# Substitutions in a nanobody modelled against a Leptospira MqsR family toxin

The target was a type II toxin-antitoxin system MqsR family toxin from Leptospira, or possibly one domain of it: MKSRKPRFSLERIRDLIRSGNVVVTSTAQKDALEEFGLSEDEVKEEVLKLSSANFVESAPSKNFPGDYLDVYKQFIVGCKEEAYIKLQIREDFGVIVSFHLFGRM

The starting binder was a nanobody (VHH) of 119 residues: QVQLQESGGGLVQAGGSLRLSCAASGISLRDAVIAWYRQTPGKQRERIAIILSEDVTKYVDSVKGRFTISRDDAKNTMYLQMNSLIPEDTAVYYCNLYRFTSDGSEQFWGRGTQVTVSS

Modelled complex:
């Protein structure tokens, strides 16, 4: 069931990124580089800029019952394109699950 | 099927060293986040070491400087080098792996291997 409230605290995600307790998945790194020219560190910097105004939805995983992903969108200034960003917290580290062009199939 | 199997545990004198190995099958470690946990009876399992990325490795304070997590992607095996062991390190040690997809993540555990440090 999709939700209009984030499952994961964005403040906690920021704290985890700042403390180096974050993973950017291989797919997110590849997409960010190819579609926006962003390095892994630049992806993290973009996520640090997110606010509640960027929130889209919290969606359950199709394949992993009980698992959720928080979806954000972010305008990437250098590219003038909008990014689709999926985030999670796993125990005590954050995961940037997706980072690709918004609306991409 | 993803399977993780630890080896290298045993009895060791205080001040000694052990190297734990964890062989993975059914998944490539290249695409995973890998960690070691330990558990003493009556306590919660605690993560003591994790490799978050090629450049980011984290340890709990109690093992920092004494334990080293590493991996050999060609052998699809992760390791925990344990030096300067003390009796408080006595525990069951588990290897752990997170696999990520665009739809979420999944965690896998080994069966555990006992490490006993005698004074």

The site on the target included a largely hydrophobic patch formed by strand residues V23, F93, V95 and V97. Around it lay the segment from S19 to T27, a loop from S61 to F64, and the polar or charged residues D67, K86, Q88, R90, E91 and D92.

In the starting complex, the binder's V33, I50, L52, Y98 and F100 rested on this patch. Its framework residues Y37 and R47 engaged target E91, with R47 also reaching D92, while D103 in CDR3 met the S61 loop. Residues are numbered sequentially along each chain rather than by an antibody scheme. All structures and binding effects described here were computed, and none was measured experimentally.

## Trial 1: R30K

The CDR1 substitution R30K was predicted to boost binding relative to the starting design. Neither arginine nor lysine made a lasting contact with the target, and both carry a positive charge, so the contacts did not explain the gain. K30 was carried forward in the running best.

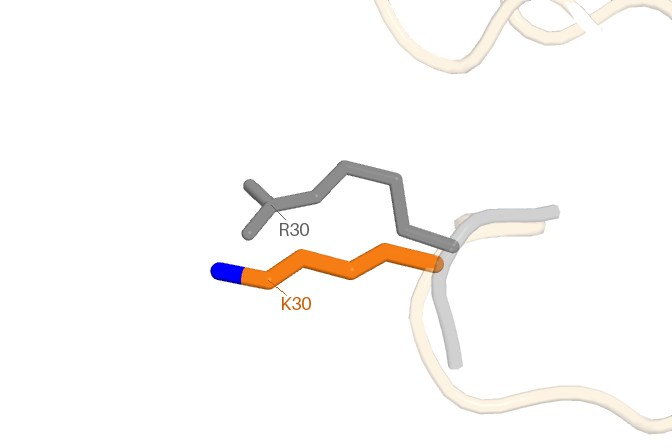
R30K has no target residue near enough to be drawn; in the close-ups, old side chains are gray, new ones orange and target residues blue. The close-ups each come from a single predicted structure, whose polar contacts are dashed; only those that persist from model to model count as bonds in the text.

## Trial 2: S53I, Y98L and T101W

With S53I in CDR2 and Y98L and T101W in CDR3, predicted affinity fell sharply. Binder I53 gained contact with target V23, and W101 settled against target F64. Leucine at 98, however, kept only the tyrosine's packing on target R90, losing F93 and the hydrogen bond to E91. Binder E54 also came near the like-charged target E40. The added hydrophobic contacts apparently could not offset these costs, although no single substitution could be blamed. The set was discarded.

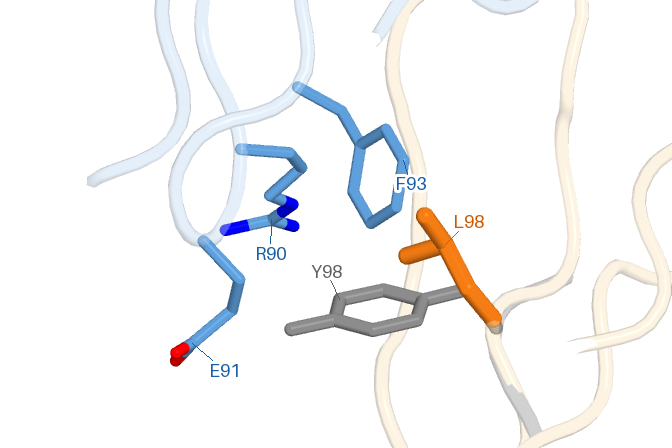
Y98L is shown with target residues R90, E91 and F93.

## Trial 3: V56N

Predicted affinity rose with V56N in CDR2. Valine had only grazed target G20, whereas asparagine formed a hydrogen bond to its backbone. Glycine has no side chain to pack against but leaves its backbone accessible, which probably made a small polar partner more useful than a hydrophobic one. N56 joined K30 in the running best.

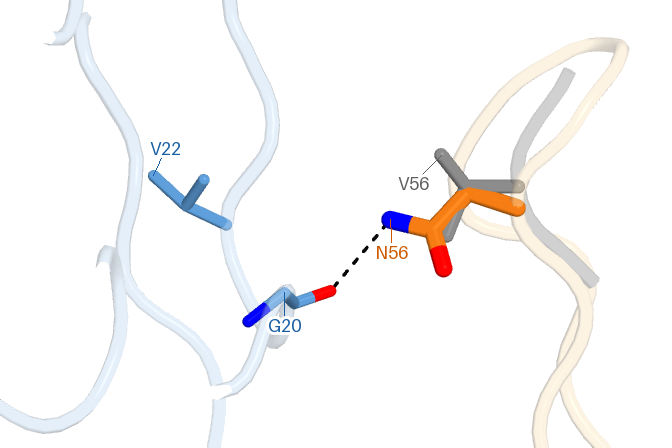
V56N is shown with target residues G20 and V22.

## Trial 4: Y98V

On its own, Y98V in CDR3 was predicted to diminish binding. The tyrosine, which in the running best no longer bonded to target E91, had lain against target R90 and F93. The shorter valine reached only R90. Binder S105 and Q107 gained hydrogen bonds, but binder R47 lost its salt bridge to target D92. The result suggested that a ring spanning both R90 and F93 was worth keeping, and Y98 stayed.

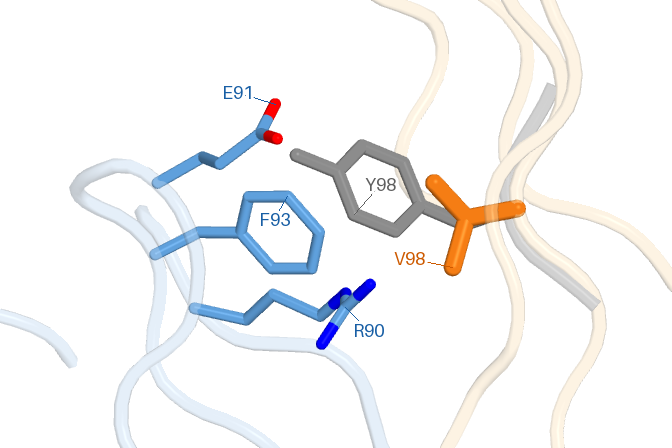
Y98V is shown with target residues R90, E91 and F93.

## Trial 5: T101D, S102D and Q107E

Three acidic substitutions in CDR3, T101D, S102D and Q107E, were together predicted to boost binding. Threonine at 101 had scarcely met the target, but aspartate hydrogen-bonded to target N63 and packed against F64. Binder D102 kept the backbone hydrogen bond to target K86 and added one to S98. Beside it, binder D103 exchanged its bond to the side chain of target N63 for packing and gained a salt bridge with K86.

A more acidic loop plausibly suited a surface bearing K62, K86 and R90. Yet binder E107 sat near the like-charged target E91, so the substitutions need not all have helped. All three entered the running best.

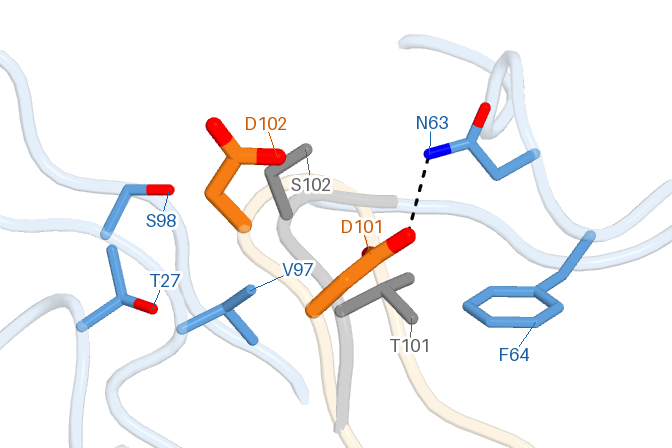
S102D and T101D are shown with target residues T27, N63, F64, V97 and S98.

## Trial 6: F100D, D102F and D103V

A steep fall in predicted affinity followed F100D, D102F and D103V in CDR3. The complex could not be modelled reliably, leaving the new contacts unknown. Previously, binder F100 had covered target V23, T25 and V95, and D103 had made polar contacts with the S61 loop and K86. Placing a charge at a hydrophobic position while removing one from a polar position was a likely cause, though the individual effects could not be separated. None was retained.

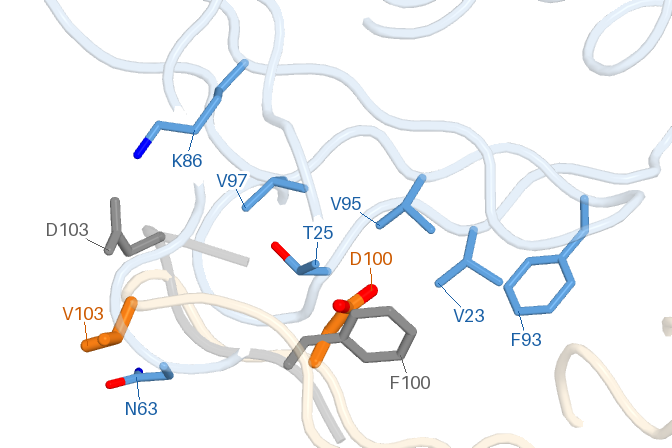
D103V and F100D are shown with target residues V23, T25, N63, K86, F93, V95 and V97.

## Trial 7: D103R

The charge reversal D103R was predicted to diminish binding greatly. Aspartate had hydrogen-bonded to target S61 and to the backbone of K62 and N63, while forming a salt bridge with K86. Arginine preserved only the bond from its own backbone to S61 and some packing on N63. Binder residues 100 to 102 lost contacts as well.

A short carboxylate can accept hydrogen bonds from backbone amides and pair with a lysine, neither of which arginine can do. D103 therefore appeared to anchor this part of CDR3, and it was kept.

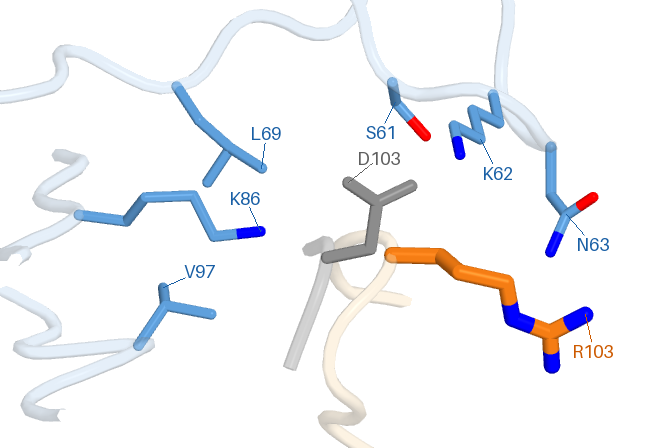
D103R is shown with target residues S61, K62, N63, L69, K86 and V97.

## Trial 8: G104Y

Predicted affinity dropped markedly with G104Y in CDR3. The glycine had sat in light contact with target F64, D67, L69, Q88 and V97. Tyrosine packed on target N63 instead, and although binder D103 gained a salt bridge with target K62, it lost its backbone bond to S61. Binder D101 also parted from N63 and F64. The loop probably needed glycine's small size or backbone freedom to seat its neighbours, so G104 remained.

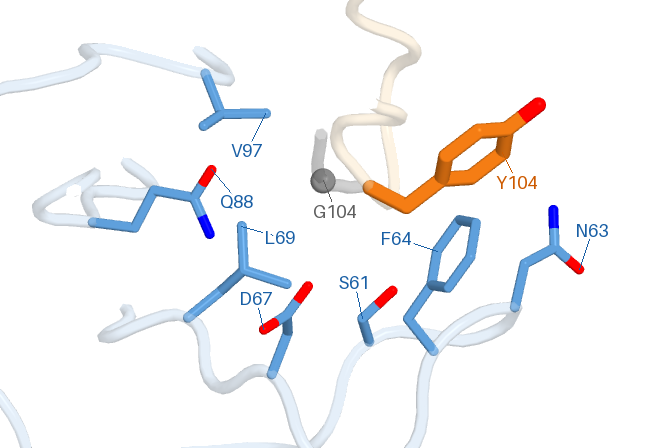
G104Y is shown with target residues S61, N63, F64, D67, L69, Q88 and V97.

## Trial 9: Y98I, D101T and D102R

Combining Y98I, D101T and D102R in CDR3 was predicted to diminish binding. Isoleucine at 98 touched target R90 but not F93, and threonine at 101 gave up the hydrogen bond to target N63 and the packing on F64. Binder R102 kept its backbone bonds, packed against target T27 and H100, and formed a salt bridge with target D31, though it also approached the positive target R104. Its new contacts may have softened the losses, but its own effect was not isolated. The running best was unchanged.

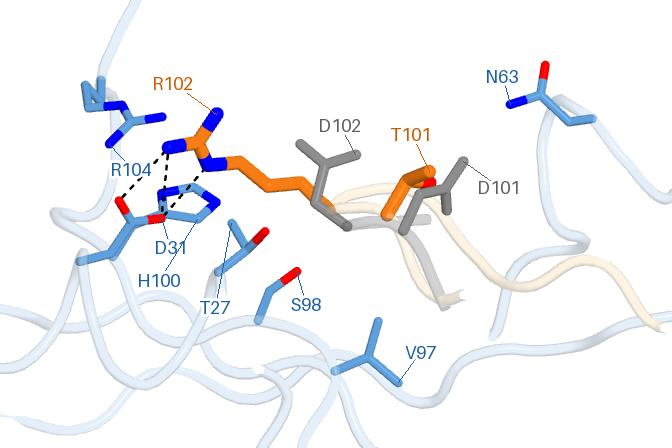
D102R and D101T are shown with target residues T27, D31, N63, V97, S98, H100 and R104.

## Trial 10: Y98S, D101S and G104R

When CDR3 received Y98S, D101S and G104R, predicted affinity fell a long way. Serine at 98 had no stable contact with the target, and serine at 101 merely brushed target V97. Arginine at binder position 104 lay against target N63, as tyrosine had. Binder F100 shifted from target V23 and T25 towards R90 and F93. The result was consistent with crowding at 104 compounded by lost contacts at 98 and 101, and the set was rejected.

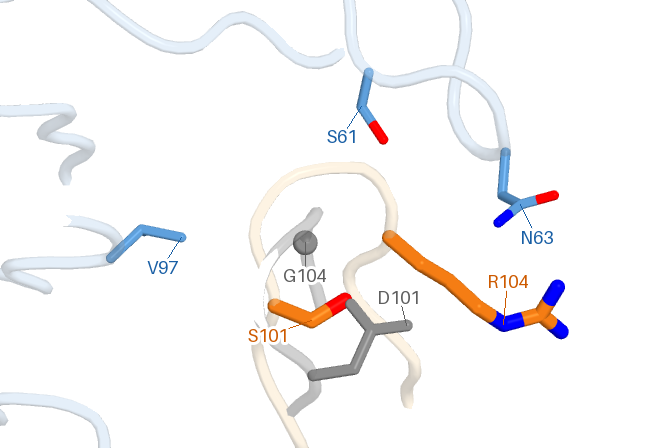
G104R and D101S are shown with target residues S61, N63 and V97, with the old binder laid onto the new pose.

## Trial 11: I50P

I50P, in CDR2, was predicted to diminish binding severely. Isoleucine had packed against target F93, a contact that proline did not maintain. Binder D31 also lost its hold on target S26, and binder F100 traded V23 for F93. Proline restricts the backbone and lacks an amide hydrogen, so local distortion may have added to the lost packing. I50 was retained.

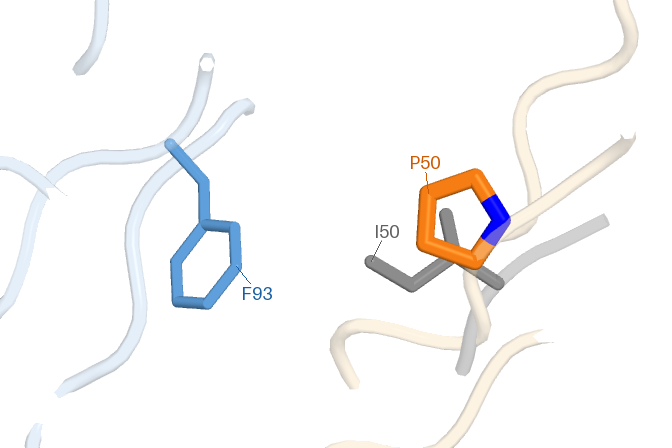
I50P is shown with target residue F93.

## Trial 12: Y98F

Y98F in CDR3 left predicted affinity essentially unchanged. Phenylalanine lay against target R90 and F93 just as tyrosine did. Read alongside the loss with valine, this suggested that the ring mattered and the hydroxyl was dispensable. The running best kept Y98.

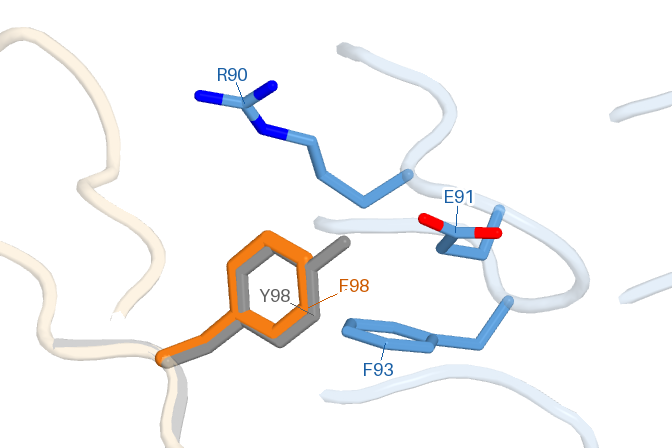
Y98F is shown with target residues R90, E91 and F93.

## Trial 13: D31F, N56K and D103F

Substitutions in all three CDRs, D31F, N56K and D103F, produced a large fall in predicted affinity. Binder F31 still packed on target S26 but could not hydrogen-bond to it, and K56 lost the bond to the backbone of target G20. Binder F103 rested on target K62 and N63 without the aspartate's side-chain hydrogen bonds or its salt bridge to K86. Each substitution thus removed a polar interaction. The earlier D103R result made position 103 a likely contributor, and none of the three was adopted.

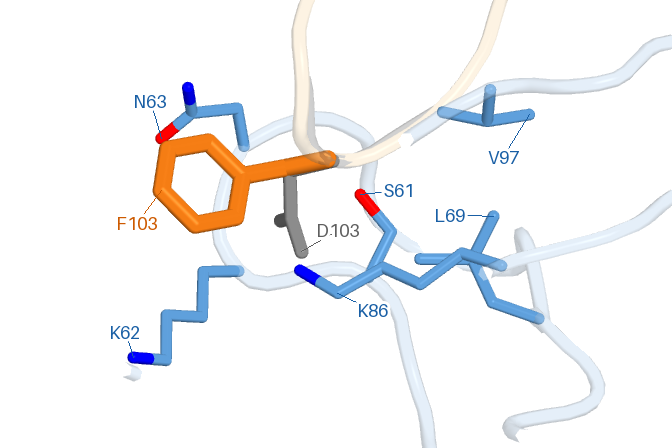
D103F is shown with target residues S61, K62, N63, L69, K86 and V97.

## Trial 14: V33F

Enlarging a CDR1 side chain through V33F was predicted to diminish binding substantially. Valine had touched both target V23 and F93, whereas phenylalanine touched only V23. Binder D31 and L52 also lost contact with target S26 and N21, respectively. The ring was probably too bulky for this space and displaced its neighbours. V33 stayed in place.

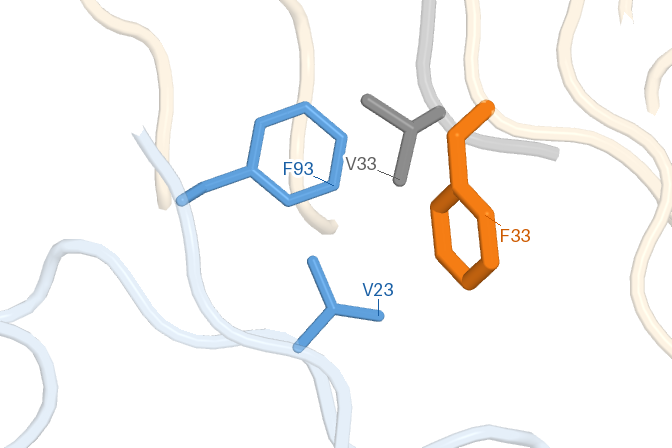
V33F is shown with target residues V23 and F93.

## Trial 15: Y98E, D101K and D102I

Predicted affinity fell heavily with the CDR3 combination Y98E, D101K and D102I. Glutamate at 98 formed a salt bridge with target R90 but gave up the ring's packing. Binder K101 lost the contacts with target N63 and F64, and I102 kept the backbone bond to target K86 but not to S98. Binder D103 also loosened its hold on the S61 loop. The new ion pair apparently could not compensate for these combined losses, and the set was dropped.

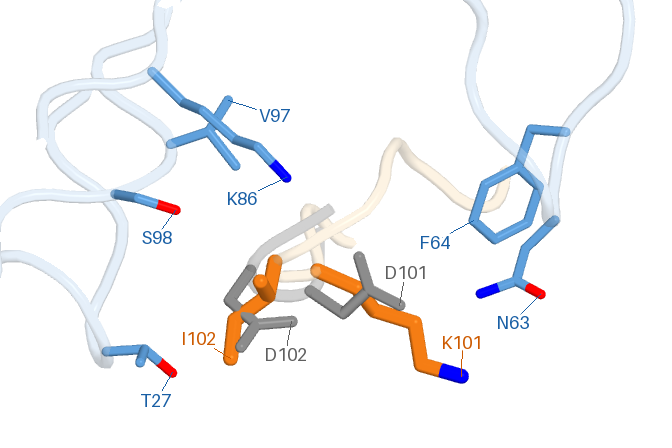
D102I and D101K are shown with target residues T27, N63, F64, K86, V97 and S98.

## Trial 16: S105D

S105D in CDR3 was predicted to diminish binding strongly. Serine had hydrogen-bonded to target Q88 and R90, and through its backbone to D67 and R90. Aspartate replaced this network with packing and a salt bridge on R90, while placing its charge near target D67. Binder D103 also lost its salt bridge to target K86. Repulsion and lost hydrogen bonds probably outweighed the new pairing, so S105 was kept.

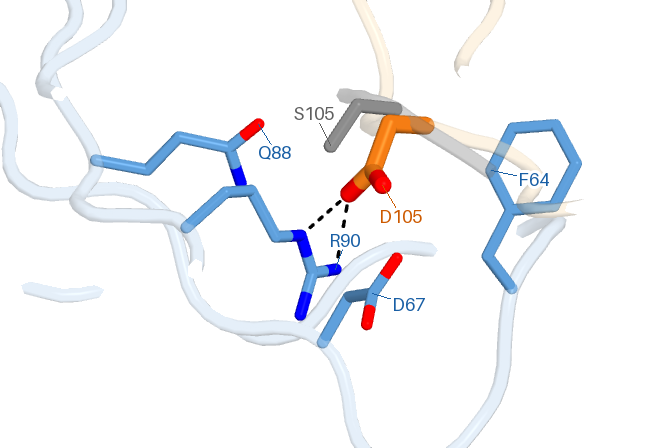
S105D is shown with target residues F64, D67, Q88 and R90.

## The resulting design

The best design overall arose in trial 5 and carried R30K, V56N, T101D, S102D and Q107E. Its predicted affinity was far above that of the starting nanobody, and its interface was modelled with confidence.

Its sequence was: QVQLQESGGGLVQAGGSLRLSCAASGISLKDAVIAWYRQTPGKQRERIAIILSEDNTKYVDSVKGRFTISRDDAKNTMYLQMNSLIPEDTAVYYCNLYRFDDDGSEEFWGRGTQVTVSS

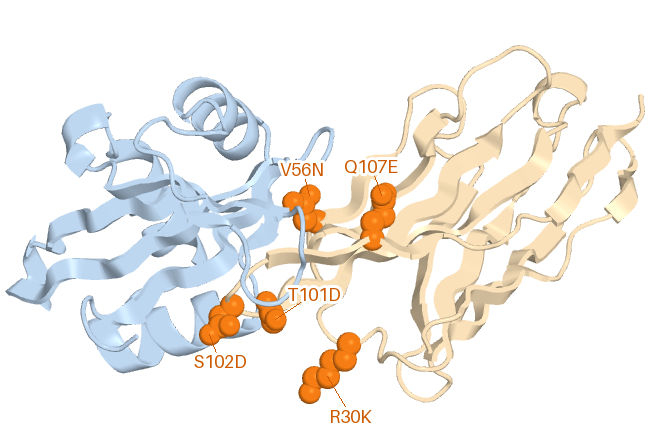
The whole final complex is shown with the target in pale blue, the binder in pale orange and the side chains that differ from the start as orange spheres.

## What the target wants from a binder

Over the target's hydrophobic patch, the predictions favored side chains of well-matched size: valine at binder position 33, isoleucine at 50, and tyrosine or phenylalanine at 98, spanning target R90 and F93. Binder F100 also sat on this patch. It was never substituted alone, but its contact with target V23 disappeared in many of the designs predicted to bind less well.

Around the patch, the predictions favored short polar side chains. These were aspartate at binder position 103 for the target's S61 loop and K86, serine at 105 for Q88 and R90, and asparagine at 56 for the G20 backbone, with glycine preferred at 104. The acidic residues at 101, 102 and 107 were supported only as a group, and the benefit of K30 remained unexplained.

The predictions weighed against bulk at binder positions 33 and 104, proline at 50, loss of the ring at 98, replacement of the carboxylate at 103, and a negative charge at 105 beside target D67. New salt bridges did not rescue designs that had lost their existing packing and hydrogen bonds.